# Minibinder variants against a SixA phosphatase family protein

The target was the SixA phosphatase family protein from *Myroides injenensis*, and the binder was a 67-residue minibinder.

Target sequence: MKKLILIRHAKSCWKTVSDDRNRPLSNRGVRDAHLISEELVKSNALPKKFIVWASPAKRAKETATIFGQNIDMNLDCIILNEDVYTFESNKLEDAIKKCKNEHDTLILFGHNDAITKFVNKFGNRTFDNLPTSSVVVIDFDTDNWKDINKGEILLTLMPRDLKSDEHKYN

Starting binder, the first reference: NQEEKEFFKFFQTPAGQKIYKELAEIFEKLSPKTQRKIIRIVRENPKFRALGIFLEPLQEILEDKEQ

Here is the predicted structure of the unmutated complex.
């Protein structure tokens, strides 16, 4: 059994006139990343052992750092993986399949549209768009990352679902 | 990857940054229906794969309207 926790980076400062690699999170992105990572902890979807990959893009690094703080992991264990800095699902798939089989759980901070298209190809549900800060947890019935095929989506977290009127009062 | 590197270099130039900001501001003023159509056109055409860096900020703009 292989578990993938696929996370699109939090909302960025898209109005900032800077290069793509160094575009930072917005204030809302920071708040959403805290909100979602706290909910991920509450969900009990995190096993005790995992490897963490993050795209080296600043927005993905910052998202991974916020998640790492809230899940109380050693931040030095976040691995910056250039292959994850991609917008193409086939390249993201290739990167995921290279994960060593000694790791049963991979947490990956990456980019759209690569993430949305990957989830639609390998999951048992389809999404028109996975927004920033979304988390998708997929279990694959295999012992080898290179052999992943259709998996089961166990959990989906999105900021808009946590901000509904149902959460305003109490 | 080579097309992505060329687009990343474009973002680093003053002209590229200005063009990006102007296009994003125009896109922001469009209706959500038109925004979805533009995103779909870009997503469904294999010749536009290298435009992935433009697609992601455009998705963030549409996501803001769907709150």
């Amino acid at each position: 059994m292989k578990k993938l926790i696929l996370i699109r980076h939090a909302k960025s400062c898209w109005k900032t006139v800077s290069d793509d690699r160094n575009r930072p999170l917005s204030n809302r992105g920071v708040r959403d990343a805290h909100l979602i990572s706290e909910e991920l902890v509450k969900s009990n979807a995190l096993p005790k052992k995992f490897i963490v990959w993050a795209s080296p893009a600043k927005r993905a690094k910052e998202t991974a750092t916020i998640f790492g703080q809230n899940i109380d992991m050693n931040l030095d264990c976040i691995i910056l993986n250039e292959d994850v800095y991609t917008f193409e699902s086939n390249k993201l798939e290739d990167a995921i399949k290279k994960c060593k089989n000694e790791h049963d759980t991979l947490i990956l901070f990456g980019h759209n549209d690569a993430i949305t298209k990957f989830v639609n190809k390998f999951g048992n549900r389809t999404f028109d768009n996975l927004p920033t800060s979304s988390v998708v947890v997929i279990d694959f019935d295999t012992d080898n990352w290179k052999d992943i095929n259709k998996g089961e989506i166990l959990l989906t977290l999105m900021p808009r679902d946590l901000k509904s009127d149902e959460h305003k009062y109490n | 990857n080579q097309e992505e590197k060329e687009f990343f270099k474009f973002f680093q130039t003053p002209a590229g940054q200005k063009i990006y900001k102007e296009l994003a501001e125009i896109f922001e003023k469009l209706s959500p229906k038109t925004q979805r159509k533009i995103i779909r056109i870009v997503r469904e055409n294999p010749k536009f794969r290298a435009l992935g860096i433009f697609l992601e900020p455009l998705q963030e703009i549409l996501e803001d309207k769907e709150q």

Every structure and binding effect described here was computed; none was measured.

## Variant 1: glutamine 12 to glutamic acid

The mutation was glutamine 12 to glutamic acid, on the binder's first helix. In the reference, Gln12 packed against the target's Asp19. Should the mutation be adopted, the target was predicted to be held about equally tightly, so the reference stayed as it was. Glu12 kept only a slight contact with Asp19. Little was touched before or after, which probably explains the small effect.

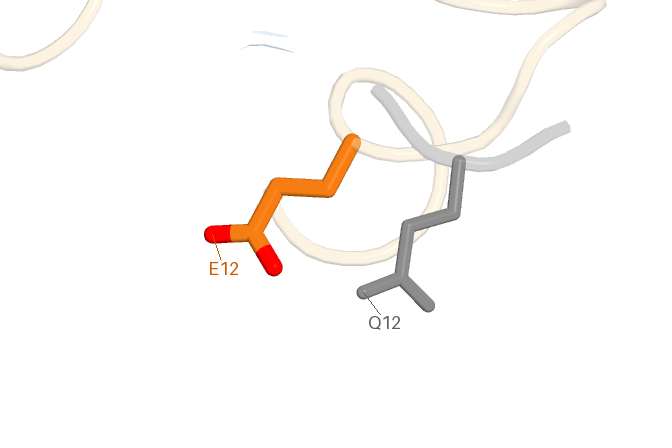
Close-up of glutamine 12 to glutamic acid, with the old side chain gray, the new one orange and target residues blue in this and later close-ups; the old binder is laid onto the new pose, and no target residue is close enough to be drawn. Dashes in these pictures mark polar contacts in a single prediction; the description keeps to bonds found in a majority of the models.

## Variant 2: alanine 24 to tyrosine

The mutation was alanine 24 to tyrosine, on the binder's second helix. Ala24 packed its small side chain against the target's Trp14. The predicted verdict was destabilizing for binding, by a plain margin, and the reference was kept. The modelled pose was too uncertain to read contacts for Tyr24. The likely problem was size: tyrosine is far bulkier than alanine.

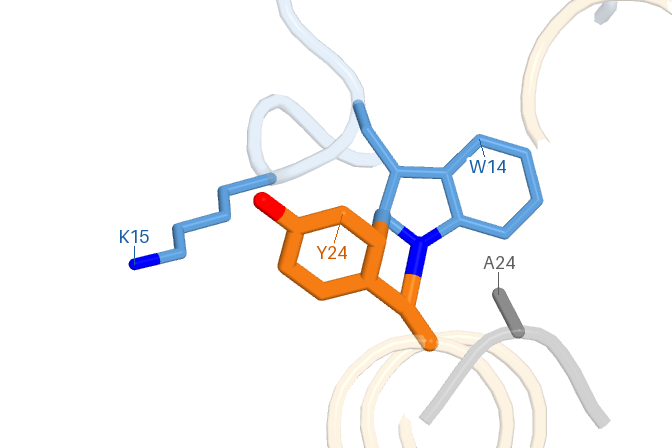
Close-up of alanine 24 to tyrosine, with target residues Trp14 and Lys15.

## Variant 3: isoleucine 53 to valine, glutamic acid 56 to aspartic acid, proline 57 to methionine

Three mutations came together on the binder's fourth helix: isoleucine 53 to valine, glutamic acid 56 to aspartic acid, and proline 57 to methionine. Ile53 packed on the target's Phe87. Glu56 formed salt bridges with Arg8 and Arg59 and hydrogen bonds with His9 and the backbone of Asn112. Pro57 grazed Trp14 and Arg23.

The binder with all three was predicted to be a far stronger hit than the reference, and it became the new reference. Val53 still packed on Phe87. Asp56 kept both salt bridges and added a hydrogen bond to His111, while its own backbone bonded to Arg8. Met57 packed on Arg23. Elsewhere, the binder's Gln17 and Tyr20 gained hydrogen bonds to Asp20, while Gln59 lost one to Asn129 and Asp64 lost its salt bridge with Arg28. The richer contacts of Asp56 may have helped, but the three mutations were never separated.

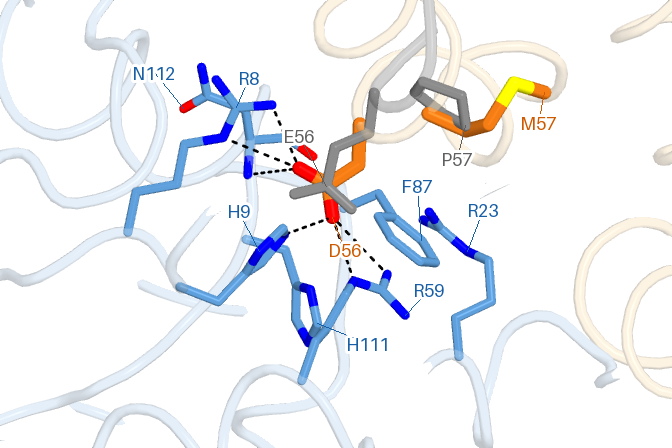
Close-up of glutamic acid 56 to aspartic acid and proline 57 to methionine, with target residues Arg8, His9, Arg23, Arg59, Phe87, His111 and Asn112.

## Variant 4: glutamic acid 28 to lysine

The mutation was glutamic acid 28 to lysine, on the second helix. Glu28 packed on the target's Trp14 and formed a salt bridge with its Lys15. With the mutation, the binder's hold on the target was predicted to loosen greatly, so the reference stood. No contacts could be read with confidence for Lys28. The change replaced an attraction to Lys15 with a like charge, a likely cause.

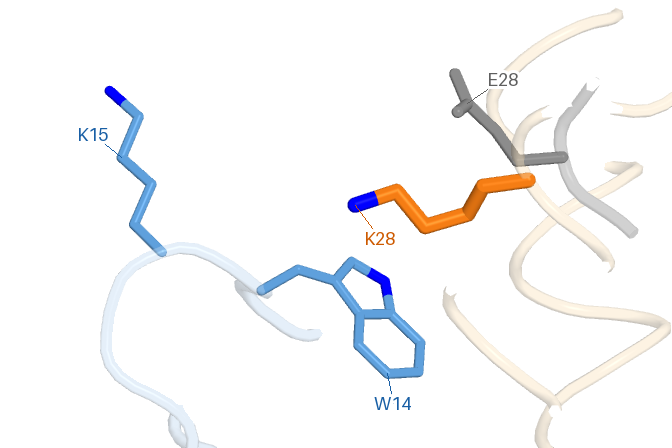
Close-up of glutamic acid 28 to lysine, with target residues Trp14 and Lys15.

## Variant 5: tyrosine 20 to phenylalanine, alanine 24 to tyrosine, glycine 52 to lysine

This variant combined tyrosine 20 to phenylalanine and alanine 24 to tyrosine, both on helix 2, with glycine 52 to lysine on helix 4. Tyr20 hydrogen-bonded to the target's Asp20 and Arg23, Ala24 packed on Trp14, and Gly52 sat lightly against Phe87. After these mutations, the binder was predicted to show a large loss in affinity relative to the reference, which was retained. The pose was unreliable at all three positions, so the loss could not be assigned to any one of them.

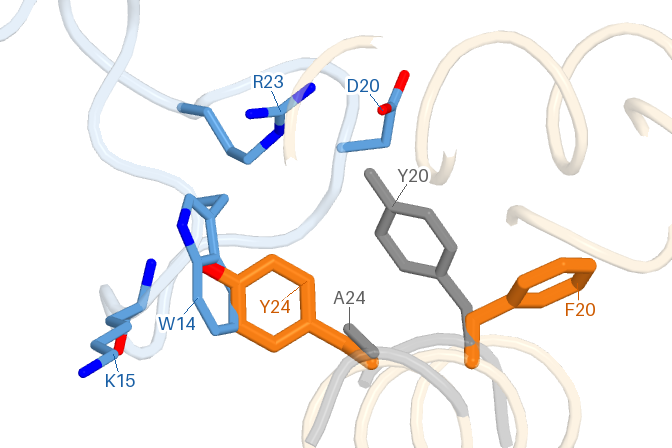
Close-up of tyrosine 20 to phenylalanine and alanine 24 to tyrosine, laid onto the earlier design's pose, with target residues Trp14, Lys15, Asp20 and Arg23.

## Variant 6: alanine 24 to tyrosine, on the current reference

Here alanine 24 to tyrosine was made alone on the updated reference, where Ala24 still packed on the target's Trp14. Introduced into this binder, it gave a predicted affinity that was severely compromised, and the reference was unchanged. Again no trustworthy contacts emerged for Tyr24. As before, the added bulk is the likeliest reason.

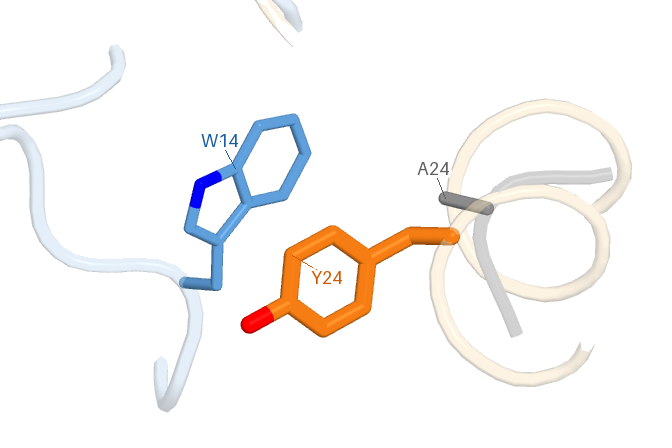
Close-up of alanine 24 to tyrosine, with target residue Trp14.

## Variant 7: glutamine 12 to glutamic acid, on the current reference

Glutamine 12 to glutamic acid was also repeated on the updated reference. Gln12 now only skimmed the target's Arg21 and Tyr85. Should the mutation be adopted, the target was predicted to be held more weakly, by a plain margin; the reference stayed. Glu12 had no lasting target contact. The binder's Phe11 lost its packing on Asp20, yet Gln17 gained packing on Ser18 and Arg49 a salt bridge with Glu88. These mixed shifts do not clearly explain the loss.

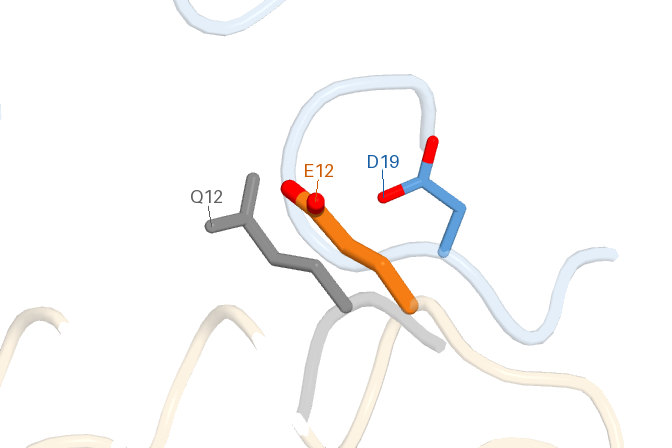
Close-up of glutamine 12 to glutamic acid, with the old binder laid onto the new pose and target residue Asp19.

## Variant 8: lysine 21 to arginine, arginine 43 to glutamine, glutamic acid 60 to alanine

The mutations were lysine 21 to arginine (helix 2), arginine 43 to glutamine (helix 3) and glutamic acid 60 to alanine (helix 4). Lys21 lay lightly against the target's Thr16 and Val17. Arg43 formed salt bridges with Asp113 and Asp128. Glu60 paired with Arg23 and hydrogen-bonded to Ser12.

The predicted verdict was strongly destabilizing for binding, and the reference was kept. None of the three new residues had a dependable pose. Two charged partners had been removed at once, which probably contributed, though their shares are unknown.

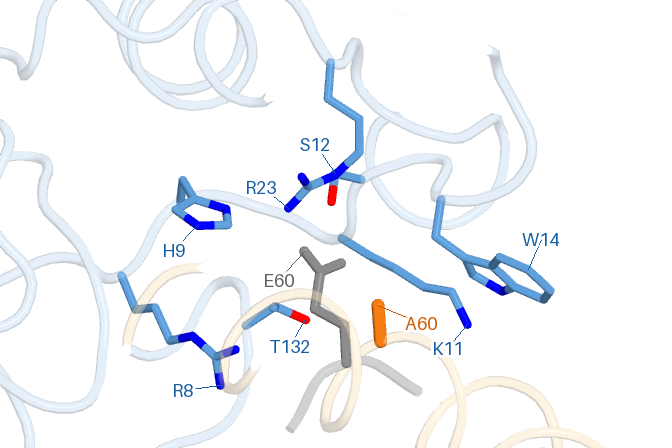
Close-up of glutamic acid 60 to alanine, with target residues Arg8, His9, Lys11, Ser12, Trp14, Arg23 and Thr132.

## Variant 9: lysine 21 to phenylalanine

The mutation was lysine 21 to phenylalanine, on helix 2. Lys21 made only light contact with the target's Thr16 and Val17. The binder with this mutation was predicted to be a far stronger hit than the reference, and it took over as the new reference.

Phe21 packed on Trp14, Val17, Ser18, Asp19, Asp20 and Arg23. Nearby, the binder's Glu25 now packed on Trp14, and Arg43 and Gln59 each gained a hydrogen bond to Asn129. Gln17 lost its packing on Asp19, and Arg43 its salt bridge with Asp128. The gain likely came from a large apolar ring covering Trp14 and Val17.

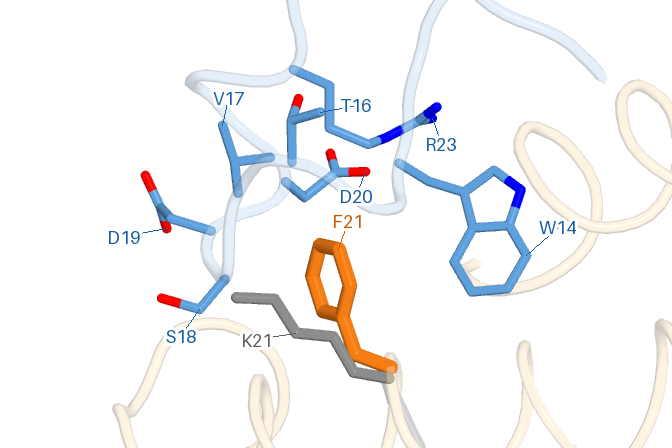
Close-up of lysine 21 to phenylalanine, with target residues Trp14, Thr16, Val17, Ser18, Asp19, Asp20 and Arg23.

## Variant 10: glutamic acid 28 to isoleucine

The mutation was glutamic acid 28 to isoleucine. Glu28 packed on the target's Trp14 and paired with Lys15. With isoleucine there, the binder's hold was predicted to loosen greatly, and the reference stood. Ile28 still packed on Trp14 but could not form the salt bridge, so the lost charge is the probable cause. Other contacts were reshuffled: Arg43 regained its salt bridge with Asp128, while Arg43 and Gln59 lost their hydrogen bonds to Asn129.

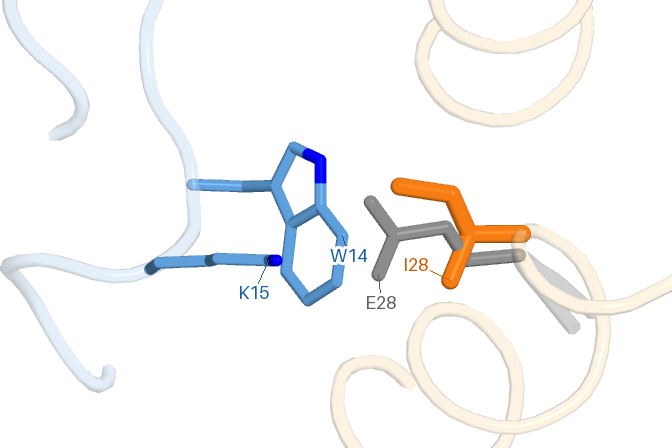
Close-up of glutamic acid 28 to isoleucine, with target residues Trp14 and Lys15.

## Variant 11: phenylalanine 21 to glutamine, glutamic acid 25 to isoleucine, glutamine 59 to leucine

The mutations were phenylalanine 21 to glutamine, glutamic acid 25 to isoleucine and glutamine 59 to leucine. Phe21 covered Trp14 and its neighbors on the target, and Glu25 packed on Trp14. Gln59 hydrogen-bonded to Arg8, Asn112, Asp113 and Asn129.

After these changes, the binder was predicted to show a large loss in affinity relative to the reference, which remained in place. Gln21 kept just a hydrogen bond to the backbone of Lys15, Ile25 hardly met Trp14, and Leu59 packed on Asn112 without any hydrogen bond. Losing both apolar cover and polar bonding probably hurt, but the shares cannot be separated.

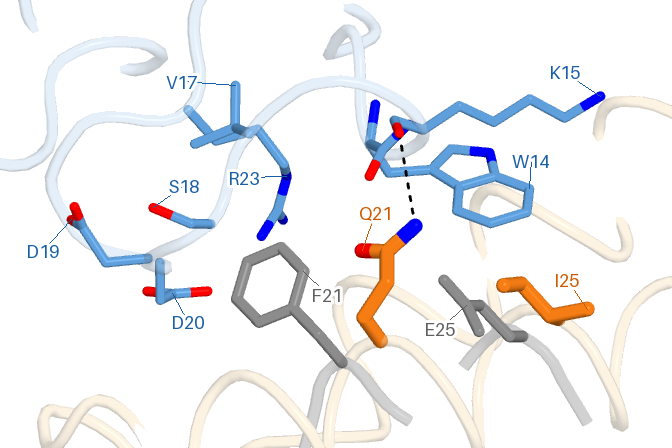
Close-up of phenylalanine 21 to glutamine and glutamic acid 25 to isoleucine, with target residues Trp14, Lys15, Val17, Ser18, Asp19, Asp20 and Arg23.

## Variant 12: phenylalanine 11 to arginine

The mutation was phenylalanine 11 to arginine, on helix 1. Phe11 packed on the target's Asp20 and Phe87. Introduced into the binder, arginine gave a predicted affinity that was severely compromised, so the reference was retained. Arg11 found no stable target contact, and the binder's neighboring Phe8 lost its packing on Tyr85 and Phe87. A charged side chain is probably a poor substitute for an aromatic one beside Phe87.

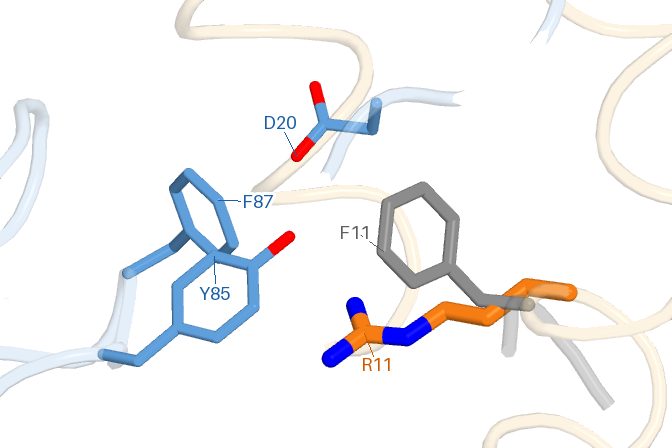
Close-up of phenylalanine 11 to arginine, with target residues Asp20, Tyr85 and Phe87.

## Variant 13: phenylalanine 8 to histidine, glutamic acid 25 to phenylalanine, aspartic acid 56 to glutamic acid

The mutations were phenylalanine 8 to histidine, glutamic acid 25 to phenylalanine and aspartic acid 56 to glutamic acid. Phe8 packed on the target's Tyr85 and Phe87, Glu25 packed on Trp14, and Asp56 held Arg8 and Arg59 through salt bridges. Should all three be adopted, the target was predicted to be held far more weakly; the reference stayed. No reliable pose was available for the new residues, so the contacts offer no explanation.

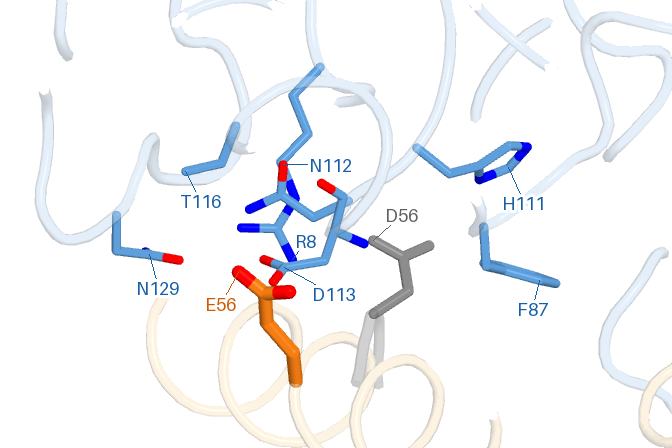
Close-up of aspartic acid 56 to glutamic acid, laid onto the earlier design's pose, with target residues Arg8, Phe87, His111, Asn112, Asp113, Thr116 and Asn129.

## Variant 14: alanine 24 to arginine

The mutation was alanine 24 to arginine, at the small residue packed on the target's Trp14. The predicted verdict was strongly destabilizing for binding, and the reference was kept. Arg24 could not be placed confidently. Like tyrosine, arginine is much larger than alanine, so crowding is again a reasonable inference.

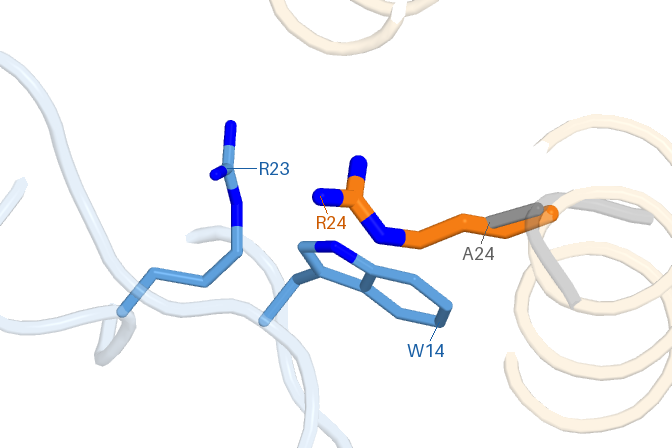
Close-up of alanine 24 to arginine, laid onto the earlier design's pose, with target residues Trp14 and Arg23.

## Variant 15: glutamic acid 28 to lysine, on the current reference

Glutamic acid 28 to lysine was repeated with Phe21 present in the binder. Glu28 still packed on the target's Trp14 and paired with Lys15. The binder with Lys28 was predicted to be a far weaker hit than the reference, which stood. Lys28 kept the packing on Trp14 but lost the salt bridge, consistent with two positive charges now facing each other. The binder's Glu25 and Met57 also lost their packing on Trp14 and Arg23, respectively.

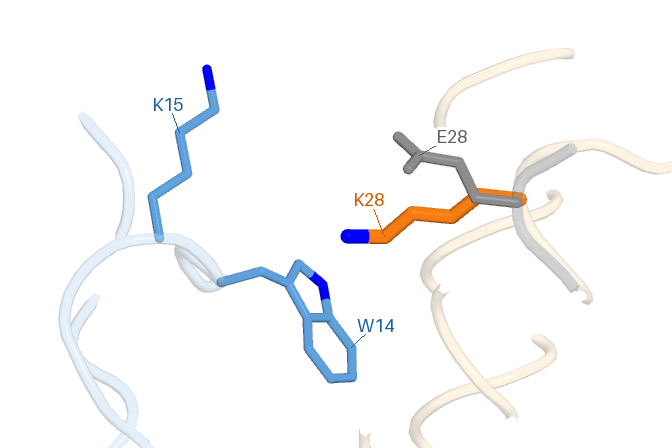
Close-up of glutamic acid 28 to lysine, with target residues Trp14 and Lys15.

## Variant 16: glutamic acid 25 to glutamine, aspartic acid 56 to glutamic acid, glutamine 59 to threonine

The mutations were glutamic acid 25 to glutamine, aspartic acid 56 to glutamic acid and glutamine 59 to threonine. Glu25 packed on the target's Trp14, Asp56 bridged Arg8 and Arg59, and Gln59 hydrogen-bonded to four target residues. With these mutations, the binder's hold was predicted to loosen greatly, and the reference was unchanged.

Gln25 made no steady contact. Glu56 paired with Arg23 and Arg59 but lost Arg8, His111 and Asn112. Thr59 bonded only to Arg8, plausibly because it is shorter than glutamine. The combined loss cannot be divided among the three.

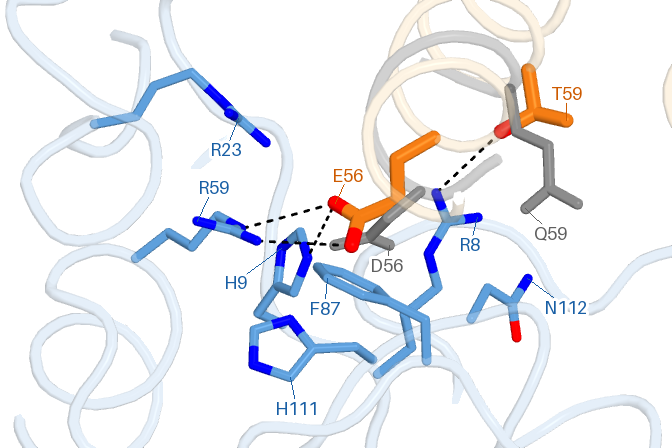
Close-up of aspartic acid 56 to glutamic acid and glutamine 59 to threonine, with target residues Arg8, His9, Arg23, Arg59, Phe87, His111 and Asn112.

## Variant 17: phenylalanine 21 to histidine, valine 53 to tryptophan, glutamine 67 to glutamic acid

The mutations were phenylalanine 21 to histidine, valine 53 to tryptophan and, in the C-terminal loop, glutamine 67 to glutamic acid. Phe21 packed broadly around the target's Trp14, Val53 packed on Phe87, and Gln67 hydrogen-bonded to Arg28. After these changes, the binder was predicted to show a large loss in affinity relative to the reference, which was kept.

His21 touched only Lys15 and Val17. Trp53 stayed on Phe87, but the binder's Phe8 and Phe11 lost their contacts there. Glu67 paired with Arg28 yet lay near the like-charged Asp32. The smaller, more polar ring at position 21 may have contributed, though the mutations were not tested apart.

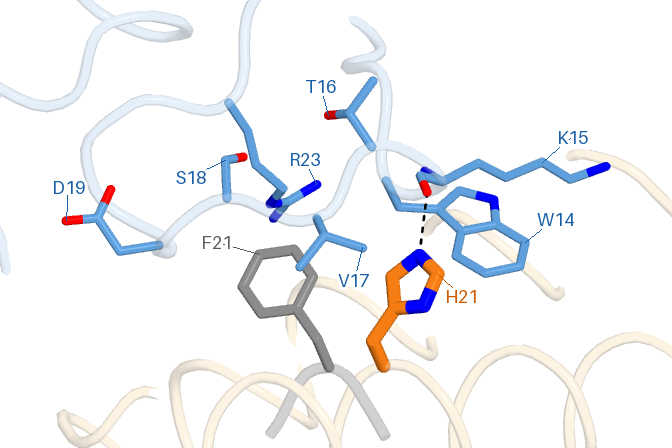
Close-up of phenylalanine 21 to histidine, with target residues Trp14, Lys15, Thr16, Val17, Ser18, Asp19 and Arg23.

## The final reference

The best predicted design carried lysine 21 to phenylalanine, isoleucine 53 to valine, glutamic acid 56 to aspartic acid and proline 57 to methionine. It was predicted to bind far better than the starting binder.

Final binder: NQEEKEFFKFFQTPAGQKIYFELAEIFEKLSPKTQRKIIRIVRENPKFRALGVFLDMLQEILEDKEQ

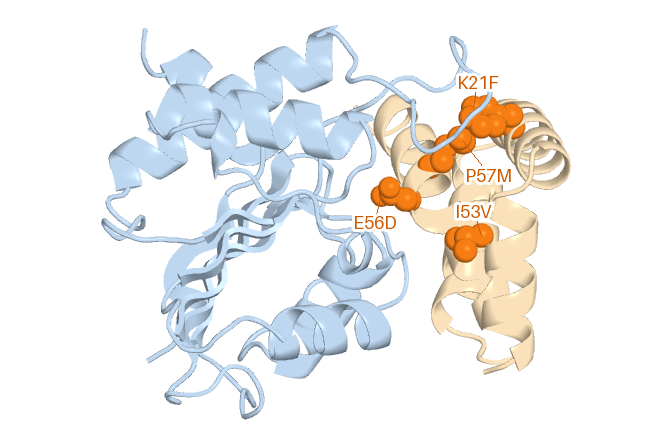
The whole final complex, with the target pale blue, the binder pale orange and the side chains that differ from the start shown as orange spheres.

## What this target wants from a binder

The predictions favored an apolar, aromatic side chain at binder position 21, covering the target's Trp14 and Val17. Phenylalanine far outdid lysine there; glutamine and histidine appeared only in combinations that lost. Position 24, also against Trp14, favored something small: tyrosine and arginine both lost on their own. Position 28 favored a negative charge facing Lys15, since lysine and isoleucine each lost badly even when packing on Trp14 remained.

Around the target's Phe87, the predictions favored keeping Phe11, because arginine alone was strongly unfavorable. Phe8 packs on the same patch, but it was changed only alongside other residues.

The target's Arg8 and Arg59 call for a negative charge at position 56. Aspartic acid arrived in a winning trio, and both returns to glutamic acid came in losing trios, so the preference for the shorter acid is suggestive, not isolated. Similar doubt covers Arg43 facing Asp113, Gln59 with its hydrogen bonds, and Glu60 near Lys11 and Arg23: their contacts suit the target, but each was altered only in combination.

What to avoid, on these predictions, is bulk at position 24, loss of the negative charge at 28, and charge in place of the aromatic ring at 11. Position 12 offers little to gain: glutamic acid was neutral at first and unfavorable later.